# Swapping antibody residues against a UTRA domain-containing protein

The target is a UTRA domain-containing protein from Gammaproteobacteria.

Target sequence: FGATKTWEHLGEVQSEVVRFAVRFPSDKEQSALLIDADAPVYDFVRLRLLNGEPVSLDLTVMPVGLVPGLTKSHLEG

Starting antibody Fv, with each chain numbered sequentially: VH: QVQLVESGGGVVQPGRSLRLSCAASGFTFSDYAMHWIRQSPGKGLEWVAIIGALLGNTYYADSVKGRFTISRDNSKNTLYLQMNSLRAEDTAVYYCAKARGRYLGGFIGEDVWGQGTTVTVSS VL: DIQMTQSPSTLSTSVGDRVTITCRASQSDVFAVAWYQQKPGKAPKLLIYKTSSLQSGVPSRFSGSGSGTEFTLTISSLQPDDFATYYCQQFLIPYTFGQGTKLEIK

The two are predicted to dock like this:
């Protein structure tokens, strides 16, 4: 039973935002997130890089009300 | 009757501090995000800060970031604005305002506003 | 910051006229606008939220529309009570307001 420190095994991780929008949720998103049609969502896509190499494309939809001050710049780096 | 009442405004010299209060009644205060918005003849309506209902996250306009702090006390139904290092350009009527919708919904629009409290910063 | 530019700055008009006030966003990613009415000595009052939704208690002569960079508030038949200054607000932080449109009744 040992713990491996994640930062030692991951290398240098960066994120690049390839899309960022605020919109109203679809019917499916309203059900999945337990929100109504009036609750805006962030809709963003991040390219994850490990040591400068693209390793994943992360798609996120989340309610604005959870984090009302989120900007594109908060998601990069 | 849904109501917001601001207090704590006054005349102060530059560099001084003031603390504004906003007493809320007639609704479940803890369910709503709350704003401070100010109005001056030179700049019109200017959004100042928001505090969220669910996580209590705070966000500020660049013009006040680092000098002003928004906070809430849900047990007292009160919103606060601590204003430090006041400048002449902070002179305005300060309004507290309630987000229209509860929790995660209805962030578009402030449906209840107080009558405002006046802050004058002059030497 | 997203600038919201209202036009006209002042509008003189008559009771019964159809009035349109425009708010132009400096960026096309603005997704929704609210409109407020403010009378002298009073706090702003919400009229329209989510671009086109009428707030409870607001007369049906008020309507909103728009998308992208252009948003409008329309008063279909102006009433004497509608003399006020009107503001738009957008909801990508920071939540900026337009500079206002003063509506004067002839």
């Amino acid at each position: 039973f040992g713990a491996t420190k994640t930062w030692e095994h991951l290398g240098e991780v960066q994120s690049e935002v390839v899309r960022f929008a605020v919109r109203f949720p679809s019917d499916k998103e309203q059900s999945a997130l337990l929100i109504d049609a009036d609750a805006p969502v962030y809709d963003f896509v991040r390219l994850r890089l490990l040591n400068g190499e693209p390793v994943s494309l992360d798609l996120t939809v989340m309610p604005v009300g959870l984090v009302p001050g989120l900007t594109k710049s908060h998601l990069e780096g | 009757q849904v109501q917001l009442v601001e207090s704590g405004g006054g005349v102060v010299q530059p560099g001084r501090s003031l603390r504004l209060s906003c007493a809320a009644s007639g609704f479940t205060f803890s369910d709503y995000a709350m704003h401070w918005i100010r109005q001056s003849p030179g700049k019109g309506l200017e959004w100042v800060a928001i505090i969220g209902a669910l996580l209590g996250n705070t966000y500020y306009a660049d013009s006040v970031k680092g000098r002003f702090t928004i906070s809430r006390d849900n047990s007292k139904n009160t919103l606060y604005l601590q204003m430090n290092s006041l400048r002449a350009e902070d002179t305005a009527v300060y309004y507290c305002a309630k987000a229209r919708g509860r929790y995660l919904g209805g962030f578009i629009g402030e449906d209840v506003w107080g009558q405002g409290t006046t802050v004058t910063v002059s030497s | 910051d997203i600038q919201m530019t209202q036009s006209p700055s002042t509008l003189s008009t008559s009771v019964g006229d159809r009035v349109t006030i425009t708010c132009r966003a400096s960026q096309s990613d603005v997704f929704a606008v609210a409109w407020y009415q403010q009378k002298p000595g009073k706090a702003p009052k919400l009229l329209i939220y989510k671009t086109s939704s009428l707030q409870s208690g607001v007369p049906s002569r008020f309507s909103g529309s728009g998308s992208g960079t252009e948003f409008t508030l329309t008063i279909s038949s102006l009433q004497p009570d509608d003399f006020a200054t009107y503001y738009c607000q957008q909801f990508l932080i920071p939540y900026t307001f337009g500079q206002g449109t003063k509506l004067e009744i002839k």

All structures and effects on binding here are computed estimates, untested by experiment.

## 1. Heavy Leu55 to Tyr

Heavy Leu55, in CDR-H2, rests against target Leu66. Judged against the starting design, our current lead, this candidate's predicted hold is neither firmer nor looser. Tyr meets the same leucine, so its larger ring seems to add nothing, and the swap is set aside.

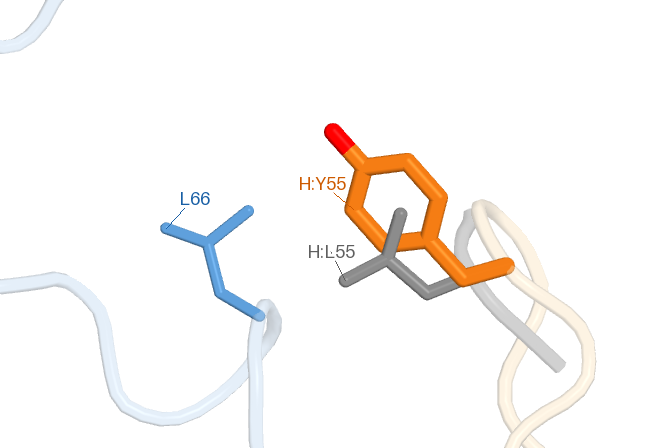
Heavy Leu55 to Tyr beside target Leu66, with the old side chain gray, the new one orange and the target blue. Throughout, dashed lines are the polar contacts of just the one model drawn; some don't hold up in repeat predictions, and the text doesn't count them.

## 2. Light Tyr49 to Val

Light Tyr49, a framework residue, grazes target Asp38. Against the current lead, Val likely ties on binding. It makes no lasting target contact, which suggests that the tyrosine's touch is worth little. The lead stays.

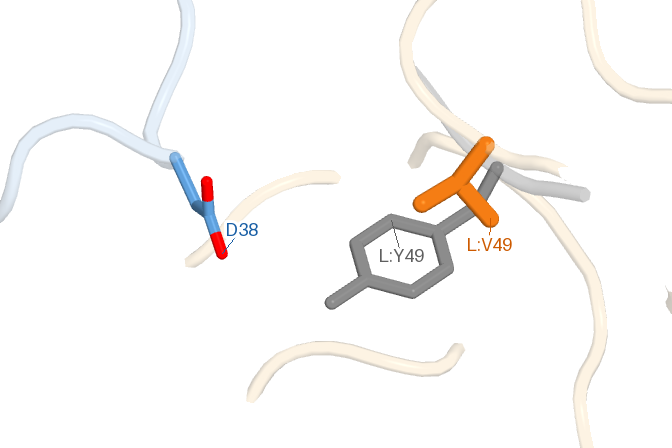
Light Tyr49 to Val near target Asp38.

## 3. Light Tyr49 to Gln

The same tyrosine at the edge of target Asp38 now becomes Gln. In predicted binding, this is neither a gain nor a loss. The amide could donate a hydrogen bond but finds no regular partner on the target, and Tyr is retained.

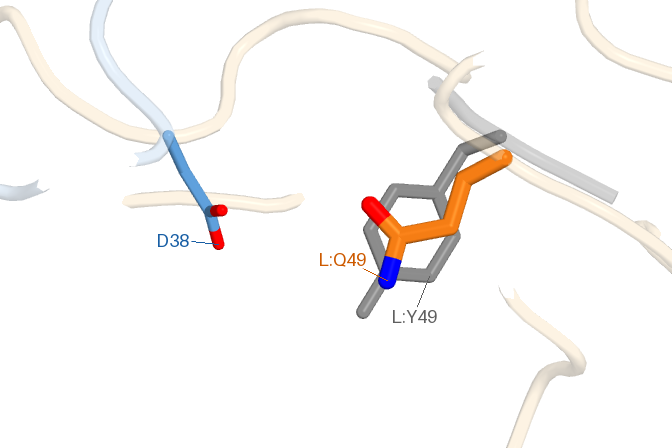
Light Tyr49 to Gln near target Asp38.

## 4. Heavy Leu54 to Pro

Heavy Leu54, in CDR-H2, only brushes target Leu66. Per the model, Pro probably leaves recognition of the target intact. The faint contact disappears at no apparent cost, so this position seems peripheral. The current lead is unchanged.

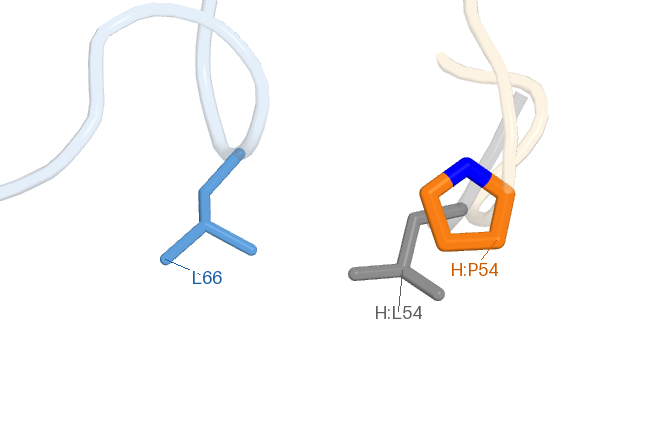
Heavy Leu54 to Pro near target Leu66.

## 5. Heavy Gly105 to Ser

Heavy Gly105, in CDR-H3, lightly touches target Ala39. If the swap to Ser goes ahead, the current lead is expected to be outperformed as a binder. Ser hydrogen-bonds to target Asp36, although heavy Phe107 loses contact with target Val64. A small hydroxyl suits a carboxylate, and the new bond plausibly explains the gain. This candidate becomes the lead.

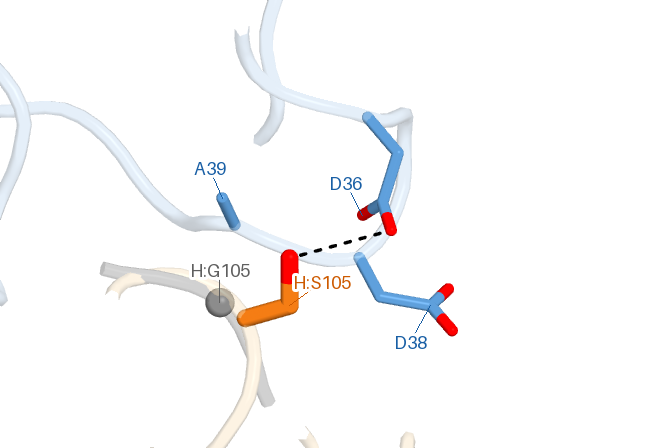
Heavy Gly105 to Ser with target Asp36, Asp38 and Ala39.

## 6. Heavy Ser105 to Arg and heavy Phe107 to Met

In CDR-H3, Ser105 bonds to target Asp36 and Phe107 lies against target Gly65. Evaluated together, the swaps are predicted to hurt binding.

Arg touches Asp36 without a hydrogen bond or salt bridge, while Met still meets Gly65. Heavy Ile50, Tyr59 and Tyr103 gain contacts with target Pro68, His74 and Gly65, respectively, and heavy Leu104 leaves Gly65. The lost bond or the lost ring could be responsible, and neither swap is kept.

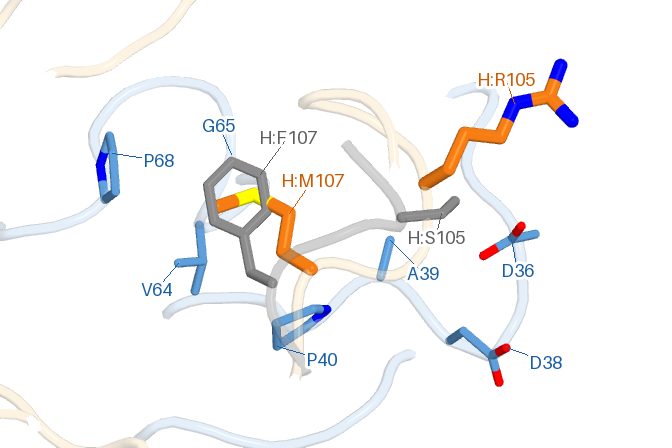
Heavy Ser105 to Arg and Phe107 to Met, with target residues including Asp36, Pro40 and Gly65.

## 7. Heavy Arg100 to Trp and heavy Ser105 to Val

Heavy Arg100, in CDR-H3, forms a salt bridge with target Asp38, while Ser105 bonds to Asp36. Judged against the current lead, this candidate's modeled hold is looser.

Trp only skims Asp38, Val leans on target Asp38 and Ala39, and heavy Phe107 regains target Val64. Hydrophobic side chains probably suit this acidic loop poorly, though the cost cannot be divided between the swaps. Both are dropped.

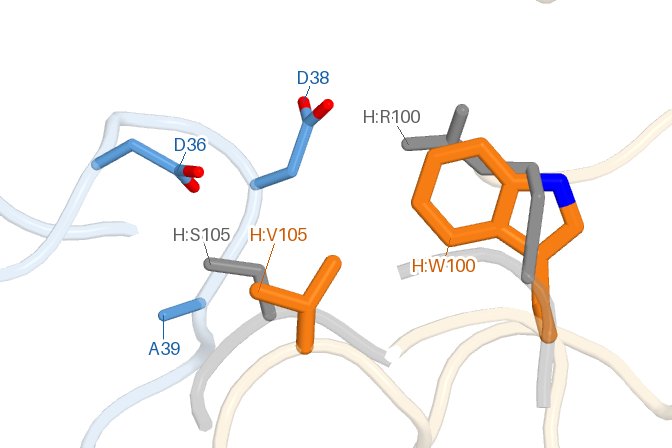
Heavy Arg100 to Trp and Ser105 to Val with target Asp36, Asp38 and Ala39.

## 8. Heavy Tyr59 to Val and light Phe31 to Thr

Heavy Tyr59, in CDR-H2, covers target Val67, Pro68 and Gly69. Light Phe31, in CDR-L1, nestles against target Val22, Phe24 and Pro40. Against the current lead, the pair likely loses on binding.

Val reaches only Gly69, and Thr only Val22, where it adds a backbone hydrogen bond. That bond apparently cannot repay the surface lost with both rings, so the lead stands.

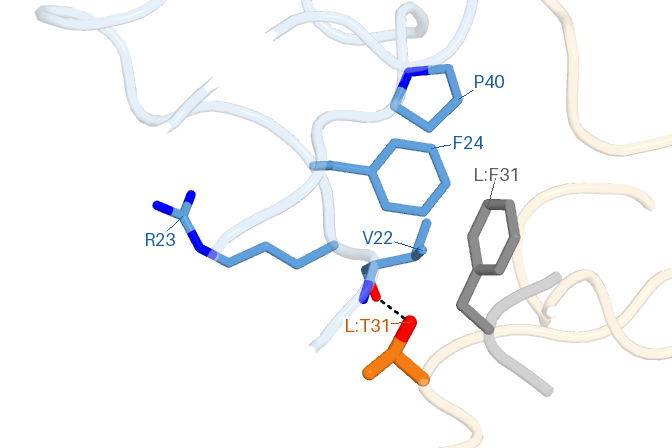
Light Phe31 to Thr with target Val22, Phe24 and Pro40.

## 9. Light Ile93 to Val

Light Ile93, in CDR-L3, contacts target Pro68 and Gly69. In predicted binding, Val is neither an advance nor a setback. It keeps only Gly69, while heavy Phe107 picks up target Pro40 and light Lys50 settles against target Asp38. These small shifts may cancel, and Ile stays.

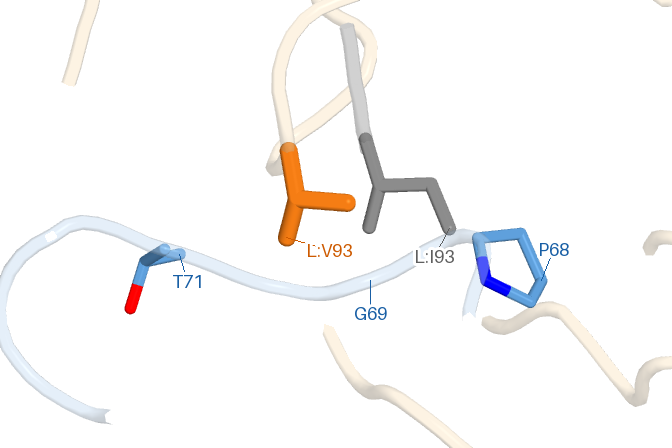
Light Ile93 to Val beside target Pro68 and Gly69.

## 10. Light Phe31 to Val

This swap alone replaces the ring that spans target Val22, Phe24 and Pro40. Per the model, it probably impairs recognition severely. The candidate cannot be placed on the target with confidence, so there are no new contacts to interpret. Val is presumably too small to cover this hydrophobic patch, and it is rejected.

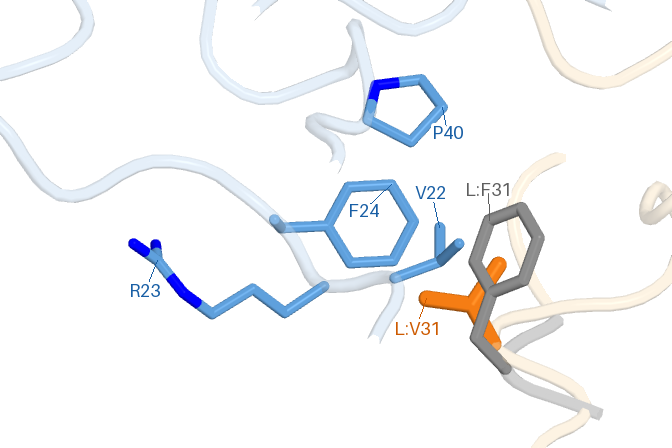
Light Phe31 to Val with target Val22, Phe24 and Pro40.

## 11. Light Phe91 to Leu

Light Phe91, in CDR-L3, has no consistent contact with the target. With Leu in its place, the current lead is expected to be surpassed as a binder.

Leu makes no such contact either. Heavy Phe107 gains target Pro40 and heavy Ile108 gains target Asp38, while heavy Arg100 loses its salt bridge and heavy Leu104 leaves target Ile35. The smaller residue may let CDR-H3 settle differently, but the contacts do not clearly explain the gain. This is the new lead.

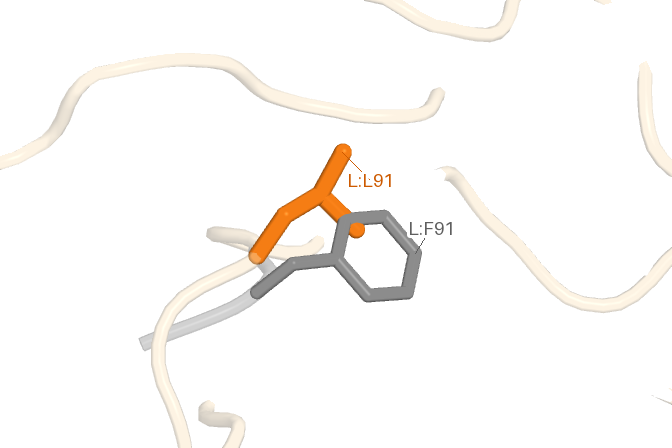
Light Phe91 to Leu, with no target residue close enough to be drawn.

## 12. Heavy Ile108 to Val and light Ile93 to Val

Heavy Ile108, in CDR-H3, touches target Phe24 and Asp38, and light Ile93 touches target Pro68 and Gly69. Together, the swaps are computed to neither help nor hurt binding. Heavy Val108 gives up Asp38 but holds Phe24, and light Val93 keeps both partners. Slightly shorter hydrophobic side chains seem sufficient, and the lead stays.

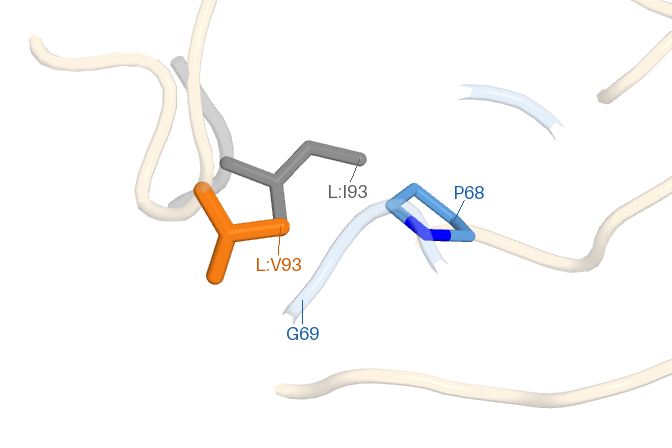
Light Ile93 to Val with target Pro68 and Gly69.

## 13. Heavy Leu104 to Ile

Heavy Leu104, in CDR-H3, sits against target Pro63, Gly65 and Leu66. Judged against the current lead, the Ile candidate's predicted grip is weaker. Ile keeps those partners and adds target Ile35, but heavy Phe107 loses target Pro40. Branching nearer the backbone may nudge the loop and unseat that ring, so Leu is retained.

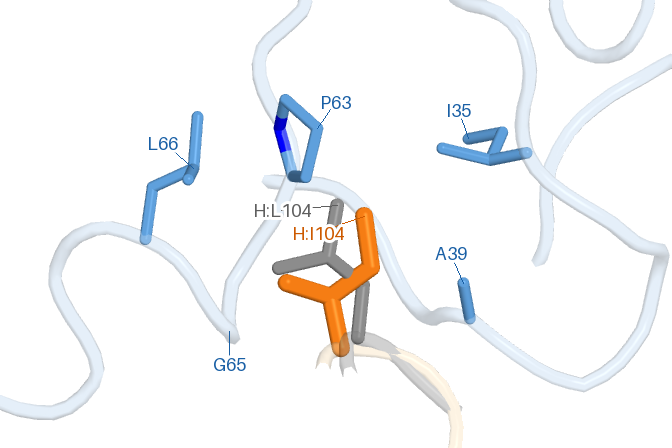
Heavy Leu104 to Ile with target Ile35, Pro63, Gly65 and Leu66.

## 14. Heavy Gly52 to Val and heavy Glu110 to Gln

Neither Gly52, in CDR-H2, nor Glu110, in CDR-H3, makes a sustained target contact. Against the current lead, the pair likely wins on binding.

Val just reaches target Pro68, while Gln still has no lasting target contact. Val might steady its loop, and removing a negative charge might suit the target's acidic patch, but the sparse contacts cannot credit either swap. Both enter the lead.

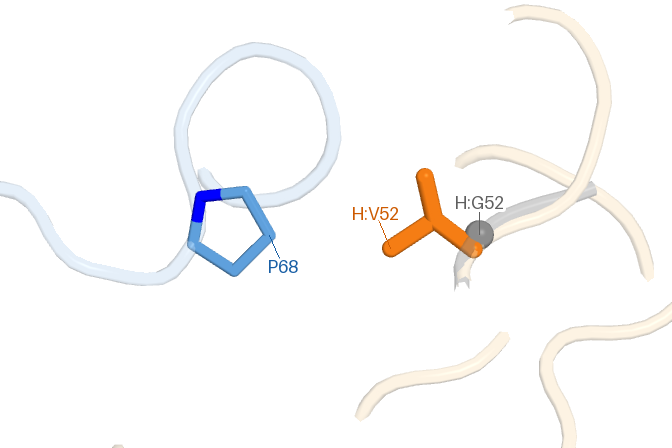
Heavy Gly52 to Val near target Pro68.

## 15. Heavy Phe107 to Leu

In the current lead, heavy Phe107 spans target Pro40, Gly65 and Pro68. In predicted binding, Leu is a large step backward. It trades those partners for target Val64 alone. A flat aromatic face fits well against prolines and glycine, and a smaller aliphatic side chain probably cannot bridge them. Phe stays.

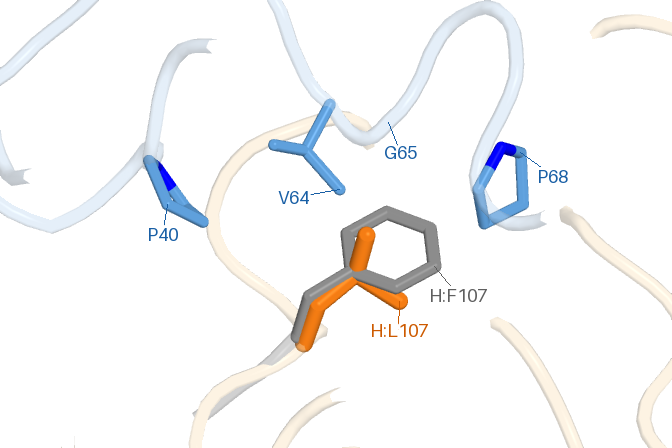
Heavy Phe107 to Leu with target Pro40, Val64, Gly65 and Pro68.

## 16. Light Phe31 to Met

Light Phe31 still lies against target Val22, Phe24 and Pro40. Per the model, Met probably impairs recognition. It reaches the same residues, and light Lys50 gains a hydrogen bond to the backbone of target Ala37, so the contacts alone do not explain the loss. A rigid ring may fit more snugly than a flexible chain. The swap is discarded.

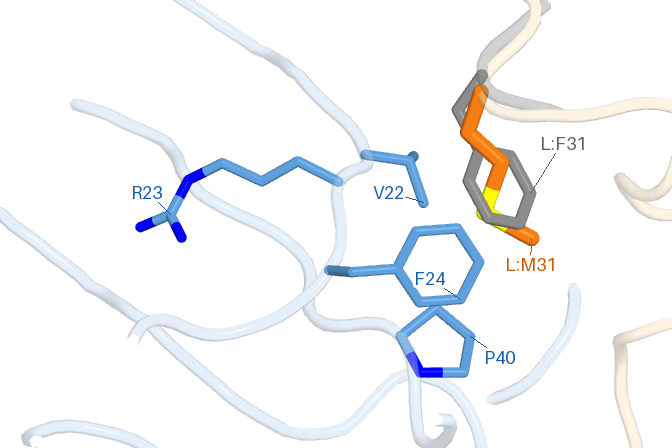
Light Phe31 to Met with target Val22, Phe24 and Pro40.

## 17. Heavy Phe107 to Leu and light Phe31 to Ile

Heavy Phe107 meets target Pro40, Gly65 and Pro68, and light Phe31 meets target Val22, Phe24 and Pro40. If both swaps go ahead, the current lead is expected to be by far the better binder.

Ile keeps its partners, but Leu reaches only target Val64 and Gly65, and heavy Ile108 loses target Phe24. Elsewhere, heavy Val52, heavy Leu104 and light Lys50 engage target Pro68, Ile35 and the Ala37 backbone, respectively. The Leu swap is already very costly alone, so Ile's share is unknown. Neither is kept.

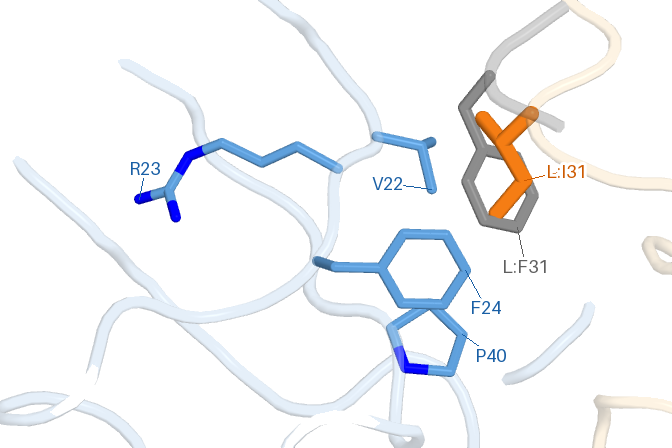
Light Phe31 to Ile with target Val22, Phe24 and Pro40.

## 18. Heavy Arg100 to Pro

In the current lead, heavy Arg100 only grazes target Asp38. Pro is computed to hurt binding greatly. It has no regular target contact, and heavy Ser105 slips off Asp38. With the salt bridge already gone, the cause may be a distorted CDR-H3 or the loss of positive charge near the acidic loop. Arg stays.

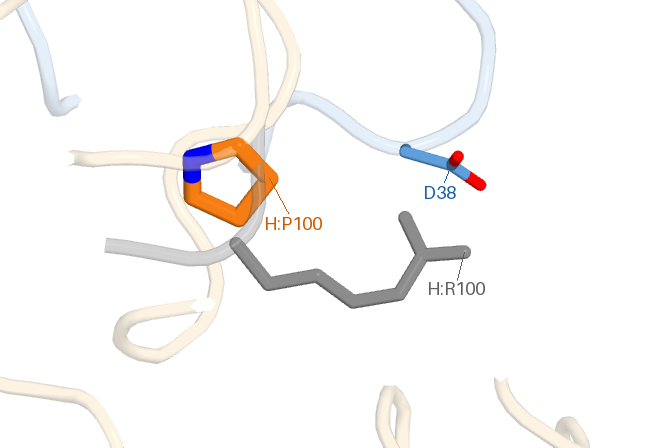
Heavy Arg100 to Pro near target Asp38.

## The resulting design

The best design overall is candidate 14, carrying heavy Gly52 to Val, Gly105 to Ser and Glu110 to Gln, plus light Phe91 to Leu. It is predicted to bind far better than the starting design, with moderate confidence in the modeled interface.

Final sequence: VH: QVQLVESGGGVVQPGRSLRLSCAASGFTFSDYAMHWIRQSPGKGLEWVAIIVALLGNTYYADSVKGRFTISRDNSKNTLYLQMNSLRAEDTAVYYCAKARGRYLSGFIGQDVWGQGTTVTVSS VL: DIQMTQSPSTLSTSVGDRVTITCRASQSDVFAVAWYQQKPGKAPKLLIYKTSSLQSGVPSRFSGSGSGTEFTLTISSLQPDDFATYYCQQLLIPYTFGQGTKLEIK

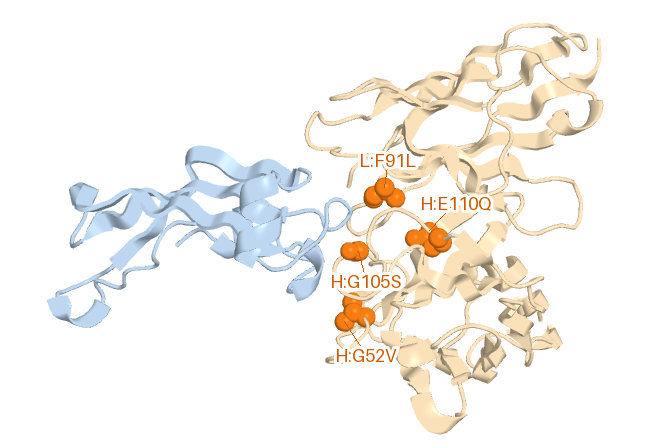
The final complex, with the target pale blue, the antibody pale orange and the side chains that differ from the start as orange spheres.

## What this target wants

The predictions favor aromatic rings at light 31, against target Val22, Phe24 and Pro40, and at heavy 107, across target Pro40, Gly65 and Pro68. Leu is preferred to Ile at heavy 104, beside target Pro63, Gly65 and Leu66. Heavy Tyr59 covers target Pro68 and Gly69, though it is never swapped alone. Heavy 108 and light 93 accept either Ile or Val.

At the target's acidic loop, the models favor a small hydrogen-bond donor, heavy Ser105, facing Asp36. Light Lys50 forms a salt bridge to Asp38, with heavy Arg100 nearby. Light Leu91 and the pairing of heavy Val52 with Gln110 appear to help with little direct contact, while heavy 54, heavy 55 and light 49 are indifferent to the swaps tried.

The predictions argue against replacing either key phenylalanine with a nonaromatic residue, putting Pro at heavy 100, or making heavy 100 and 105 both hydrophobic.